# Reading a minibinder interface on a single-stranded DNA-binding protein

The target, single-stranded DNA-binding protein from *Selenomonas ruminantium*: MNKVCFIGNLASDVYFNIYEKNNRLTMVATVFVAVNQRISKKSNKKPAPNYIPVTAFNKLAEAMSENLHKGPKVGIHGRLQPKRWTDKDGNRRFDVGVIVSRIDFLSPKSASTGTDATTAPSDTK

The starting binder, a helical minibinder of 88 residues: GKKKKKKLLEMLDELYDKVEEEIKKKDDDAYFIIAAGLYQLSFMIEDDEEELEEAFKVFGSQSNDYDNPALKDFKEALKAFIEKVKKI

Predicted starting complex, target first:
């Protein structure tokens, strides 16, 4: 079983692309999510967030690109996806991202503009 | 294939334009756009032609300096990578 869940804020706008895989077009969306760390009682200083890259494909990627921007709070459900690569000096590098299976929109949408959410843009599909 | 190369070049051109835009903004969030772009490129290039994988490895090492990423250095490395891809 490979499952993760966390809550955070979008650290940037969504980076969206379309590419070909297996003679099919694939939509992909990637964004960093800022996840707060615990505050130490000793320092009273708020530590920097953990920035976690999250990637979604196809219909979910399209939904993220259309409905999300820098700032909103989201709940992420997904799986860990390690990326291994070797740099020019021969050092092994190890990066961890998340492949999204579900995203929860936890912020009110543009409340000042009168957008009321039944939220998760519920597409009556 | 030739179709994959065309899509790769389109994605790289869009990334280049995004980097230009972030340079104009002087936006501290430009790192996240760069890192997202590199991450997506890794999906496209994984297990591809050896020449393309090697060119991407060089680009990645030039662009992802953990201690001192600079948008202008990344832009120049990206331009060089685009020109390399055109020749492959």
């Amino acid at each position: 079983m490979n499952k993760v869940c966390f809550i955070g804020n979008l650290a940037s706008d969504v980076y969206f692309n379309i590419y070909e895989k297996n003679n099919r077009l694939t939509m992909v969306a990637t964004v960093f999510v800022a996840v707060n760390q615990r505050i130490s009682k000793k320092s009273n200083k708020k530590p920097a967030p953990n920035y976690i890259p999250v990637t979604a494909f196809n219909k979910l990627a399209e939904a993220m690109s259309e409905n999300l921007h820098k700032g909103p709070k989201v709940g992420i459900h997904g799986r860990l996806q390690p990326k291994r690569w070797t740099d020019k000096d021969g050092n092994r590098r190890f990066d961890v991202g998340v492949i999204v299976s579900r995203i929860d929109f936890l912020s009110p949408k543009s409340a000042s503009t009168g957008t009321d959410a039944t939220t998760a843009p519920s597409d009556t599909k | 294939g030739k179709k994959k190369k065309k899509k790769l070049l389109e994605m790289l051109d869009e990334l280049y334009d995004k980097v230009e835009e972030e340079i104009k903004k002087k936006d501290d969030d430009a790192y996240f756009i760069i890192a997202a772009g590199l991450y997506q490129l890794s999906f496209m290039i994984e297990d591809d032609e050896e020449e393309l994988e090697e060119a991407f490895k060089v680009f990645g090492s030039q662009s992802n300096d953990y201690d001192n990423p600079a948008l202008k250095d990344f832009k120049e490395a990206l331009k060089a990578f685009i020109e390399k891809v055109k020749k492959i």

The site lies mostly on the target's strands, which offer aromatic side chains (Y15, Y19, F32, Y51, W85), smaller ones (V28, T30) and charged ones (K83, D95). All structures and binding outcomes here are computational predictions, not measurements. Each trial is compared with the parent sequence, the best design up to that point.

## Helix 3 and the middle of helix 2

What does S61->G do in the binder's helix 3? The calculation favors it, and it becomes the parent sequence. The starting design has no reliable pose, whereas this one docks with G61 just brushing target K88. So faint a contact does not explain the gain.

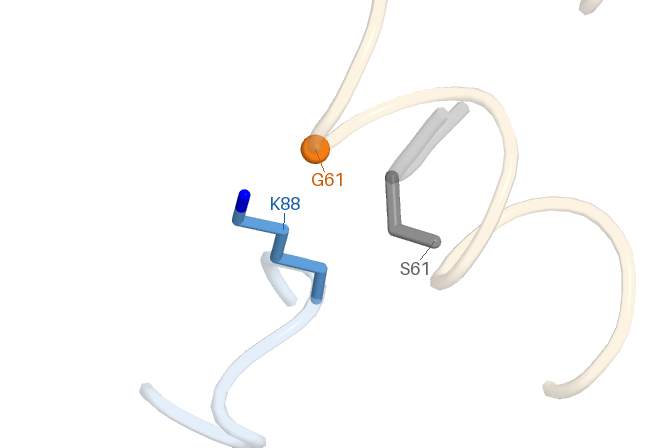
S61->G beside target K88, with the old side chain gray, the new one orange and target residues blue. Throughout, dashed lines are the polar contacts of just the one model drawn; the text follows the consensus of the predictions, so the two can differ.

How does Q40->R fare in helix 2? Computed binding goes down sharply, and the variant is dropped. Binder Q40 hydrogen-bonds to target N17, T30 and the Y15 backbone, and packs against Y15 and V28. Arginine leaves no dependable pose, probably because it is too long for this polar niche.

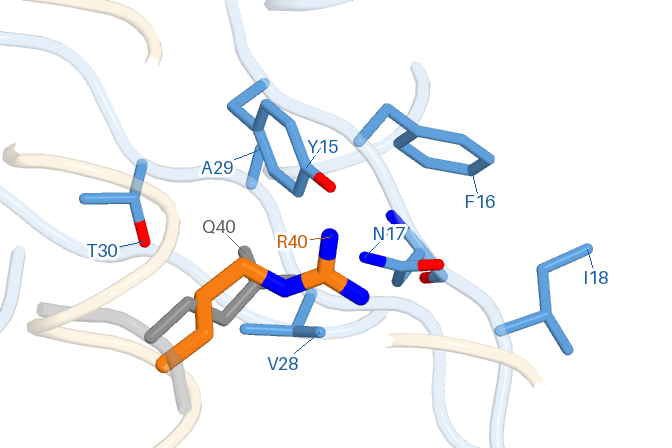
Q40->R laid onto the parent's pose, near target Y15, N17, V28 and T30.

What about Q40->N? It is superior by the score and is carried forward. The shorter amide gives up the bond to target N17, keeps those to T30 and the Y15 backbone, and adds bonds to the V28 and T30 backbones. That closer fit to the strands may explain the gain, though contacts also change elsewhere, including a new salt bridge from binder D28 to target K70.

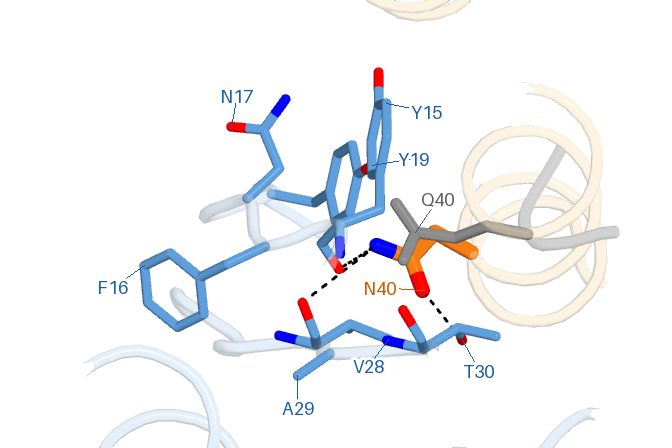
Q40->N with target Y15, N17, Y19, V28 and T30.

What follows from Y39->R, one position earlier? The calculation strongly disfavors it, so Y39 stays. The binder's tyrosine rests on target T30, P53 and K83, while the arginine variant cannot be placed with confidence. Losing the ring and bringing positive charge near K83 could both contribute.

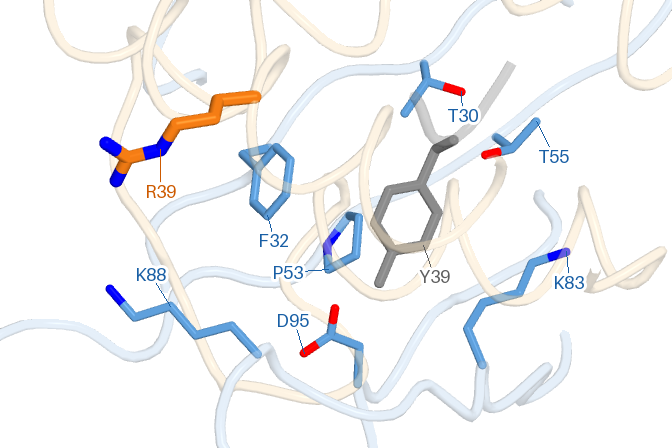
Y39->R laid onto the parent's pose, near target T30, P53 and K83.

## Helices 1 and 2

What is the effect of L15->K in helix 1? It is far inferior by the score and is discarded. Binder L15 packs against target Y15, and with lysine the pose becomes uncertain. A charged side chain is probably a poor partner for that ring.

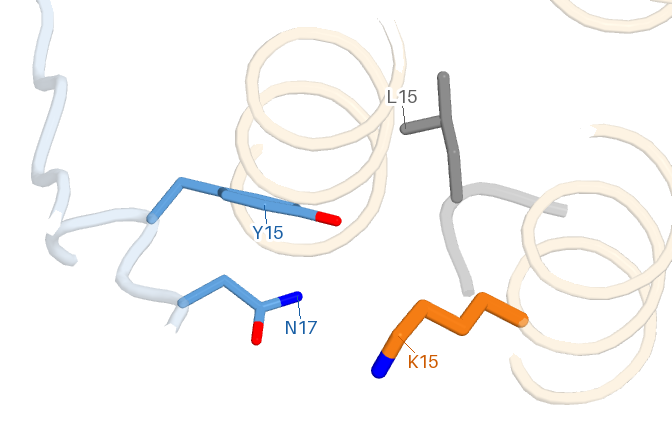
L15->K laid onto the parent's pose, beside target Y15 and N17.

How does Y39->N compare with the parent sequence? Computed binding falls steeply, and tyrosine is retained. No reliable pose remains to replace its packing on target T30, P53 and K83. Asparagine is neutral, so the loss of the broad ring is the simplest explanation covering both substitutions here.

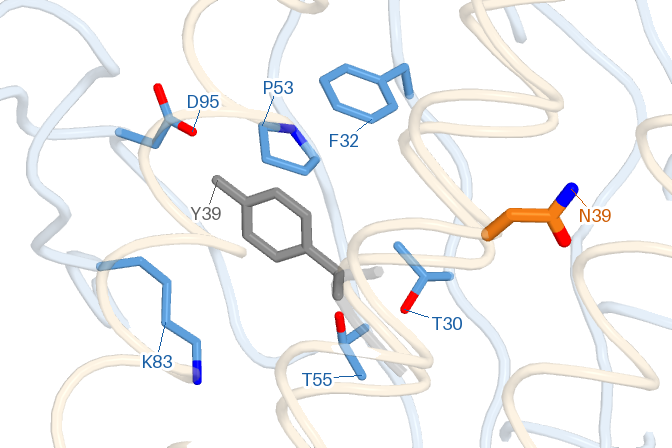
Y39->N laid onto the parent's pose, near target T30, P53 and K83.

What does K7->S do early in helix 1? The calculation disfavors it, and K7 stays. The binder's lysine lies against target E20, whereas serine makes no lasting contact. Binder K5 forms a salt bridge with E20 instead, but other contacts vanish, including binder E14 to target N17 and binder D28 to target K70. These losses may outweigh the replacement.

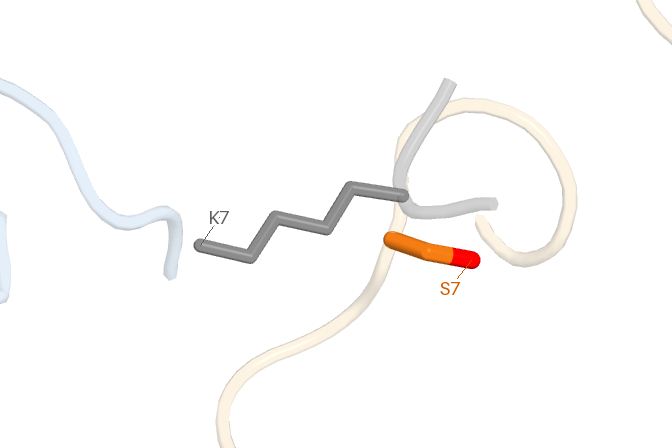
K7->S with the old binder laid onto the new pose and no target residue close enough to draw.

How does A36->W fare in helix 2? By the score it is much inferior, and it is set aside. Binder A36 sits against target T30 and F32, and tryptophan leaves no trustworthy pose. The large ring probably cannot fit where a methyl group meets the strand.

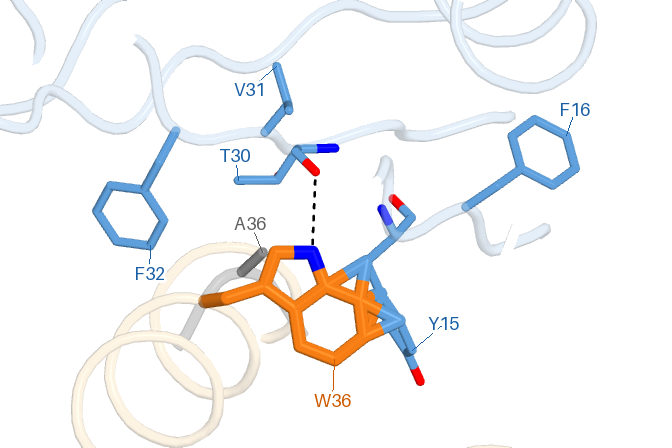
A36->W with target Y15, T30, V31 and F32.

What happens with M44->P, late in helix 2? Computed binding goes up greatly, making this the parent sequence. Methionine touches target Y19, K21, T26 and V28, while proline touches only Y19. The pose shifts: binder M11 meets target N17, D29 replaces D28 in pairing with target K70, and K7 leaves target E20. Proline tends to bend or end a helix, so the gain may come from reseating the binder.

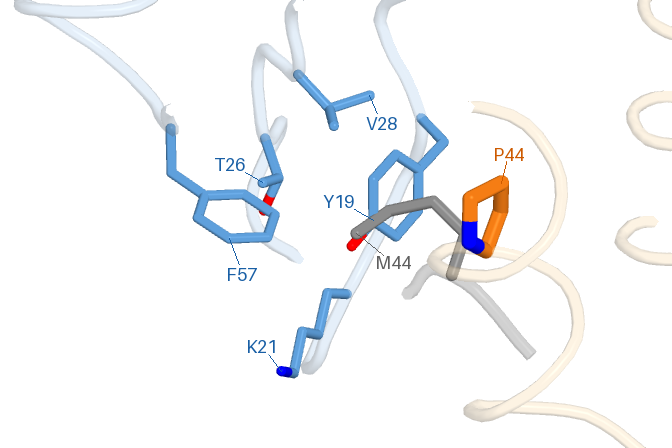
M44->P with target Y19, K21, T26 and V28.

## Around the helices and the loop after helix 3

What do A36->M and G61->A do together? The pair is heavily disfavored by the calculation and is not kept. In the parent sequence, binder A36 packs on target T30 and F32, and G61 grazes target W85, T86 and D87. The variant has no convincing pose. Both substitutions add bulk, and this trial cannot separate them.

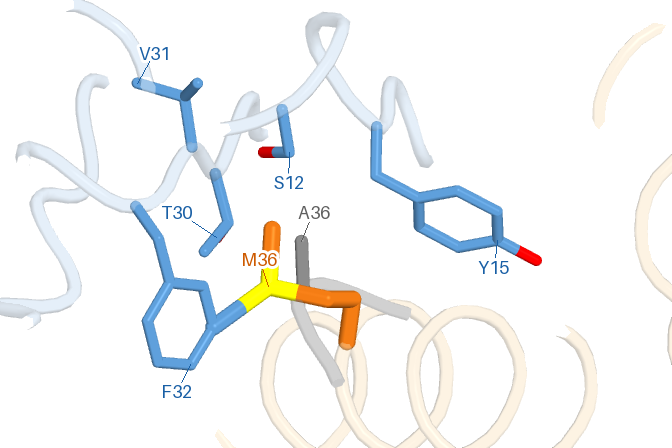
A36->M, one of the two substitutions, with target Y15, T30 and F32.

What comes of N64->G in the loop after helix 3? Computed binding drops a long way, so N64 remains. The binder's asparagine hydrogen-bonds to target D95, while glycine holds no steady contact, and binder Y66 also loses its packing on target F32. The amide appears to anchor the loop, which glycine may also make more flexible.

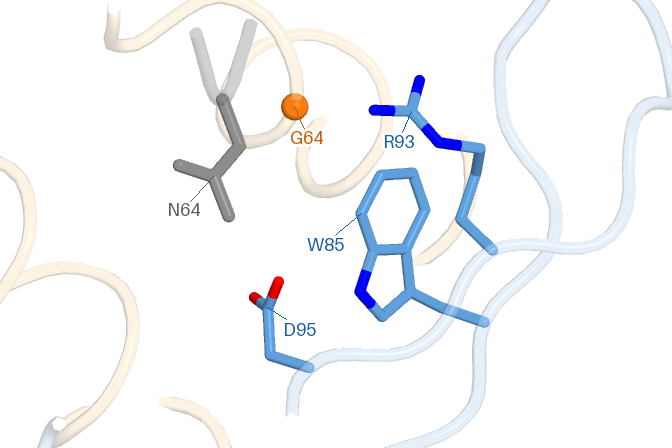
N64->G with target W85, R93 and D95.

How does L15->R fare in helix 1? The calculation disfavors it by a wide margin, and leucine stays. Its packing on target Y15 gives way to an uncertain pose, as with lysine. Both results suggest that this contact suits a nonpolar side chain better than a long, positive one.

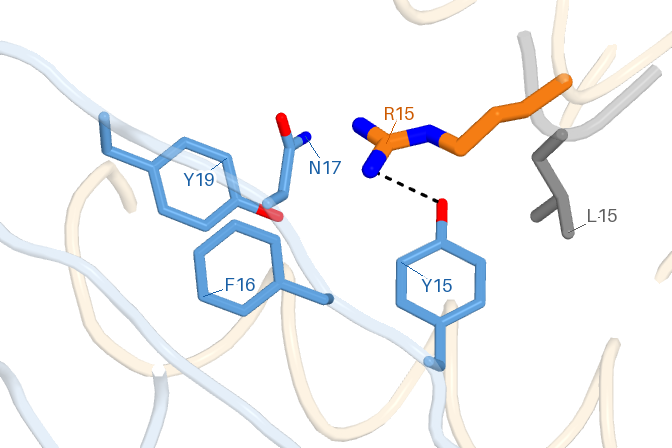
L15->R with target Y15, N17 and Y19.

What does A36->M do alone? It is far inferior by the score and is dropped. Alanine's fit against target T30 and F32 is again replaced by an unreliable pose, so even a flexible side chain seems too large here. This substitution is enough to account for the earlier paired loss, leaving the effect of G61->A unknown.

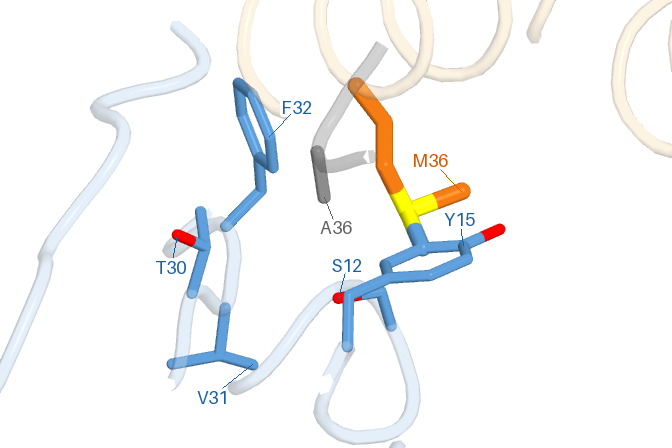
A36->M with target Y15, T30 and F32.

What is the result of A30->G in helix 2 with D48->E in the following loop? Computed binding rises, and both enter the parent sequence. Neither binder position touches the target steadily, before or after. Contacts therefore offer no explanation, and neither substitution can be credited alone.

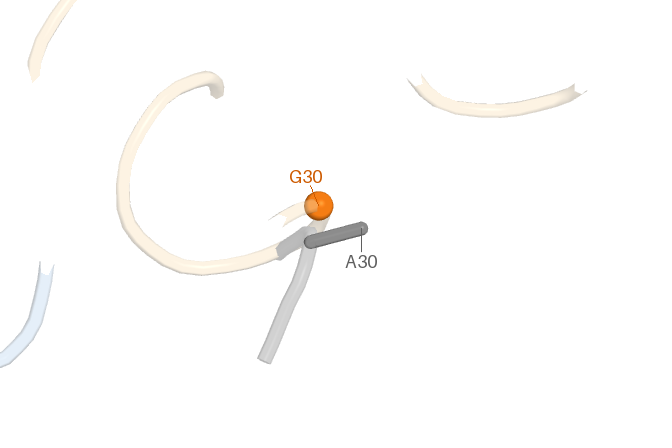
A30->G, one of the two substitutions, with no target residue close enough to draw.

## The helix faces near target F32 and Y15

How does F32->M fare in the binder's helix 2? It is about level by the score, and the parent sequence stands. Methionine packs against target A11, F32 and Y51, just as phenylalanine does. Small additions elsewhere, such as binder I33 touching target S12, bring no net gain. Nonpolar bulk seems to matter more here than an aromatic ring.

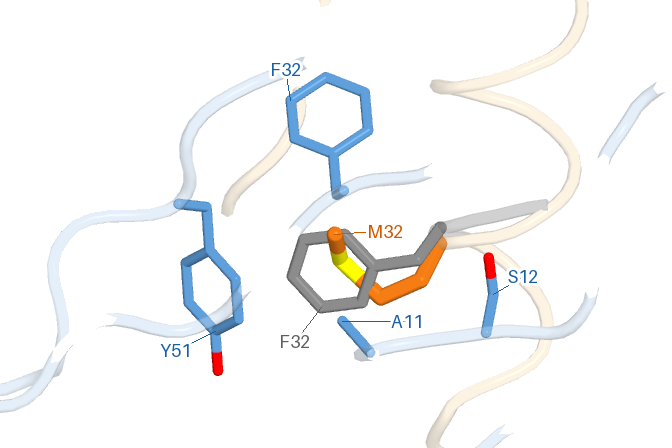
Binder F32->M with target A11, S12, F32 and Y51.

What about K4->F together with F32->M? Computed binding goes down drastically, and neither is kept. Binder K4 has no stable target contact and binder F32 packs on target A11, F32 and Y51, but the variant has no dependable pose. Since F32->M alone is neutral, suspicion falls on K4->F or the combination, for reasons the contacts do not reveal.

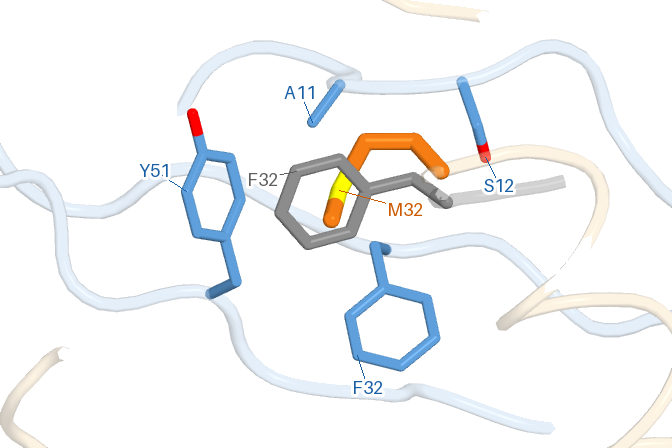
Binder F32->M, one of the two substitutions, with target A11, F32 and Y51.

What does E14->T do in helix 1? Computed binding is essentially unchanged, so E14 stays. The binder's glutamate only skims target Y15 and N17, and threonine skims Y15 alone. In this pose, the position appears to contribute little.

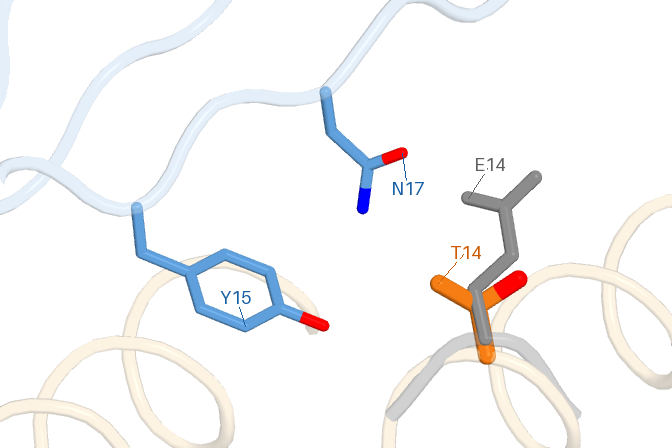
E14->T with target Y15 and N17.

## What the target wants

The best design carries A30->G, Q40->N, M44->P, D48->E and S61->G. It is far superior to the start by the score, and its predicted interface is confident.

Its sequence: GKKKKKKLLEMLDELYDKVEEEIKKKDDDGYFIIAAGLYNLSFPIEDEEEELEEAFKVFGGQSNDYDNPALKDFKEALKAFIEKVKKI

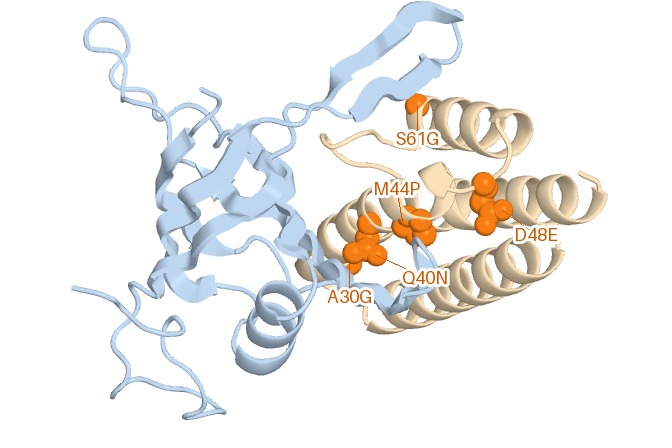
The final complex, with the target pale blue, the binder pale orange and side chains that differ from the start as orange spheres.

The predictions favor a binder whose helix 2 lies close against the target's strands. On that helix, they prefer a small alanine at 36 against target T30 and F32, a tyrosine ring at 39 over target T30, P53 and K83, and a short amide at 40 that hydrogen-bonds to the target backbone. Binder position 32 accepts phenylalanine or methionine, and proline at 44 gives a large computed gain despite touching fewer residues.

On either side, the predictions favor nonpolar binder L15 against target Y15, glycine over serine at 61, and binder N64 bonded to target D95. The final model also packs binder F43 against target V28, T55, F57, K83 and I99, and pairs binder E46 with target K83, though no trial tests either position.

The calculations argue against extra bulk at binder position 36, long positive side chains at 15, 39 or 40, and removing the ring at 39 or the amide at 64. Serine at 7 is also disfavored in the earlier pose, as is phenylalanine at 4 when combined with methionine at 32.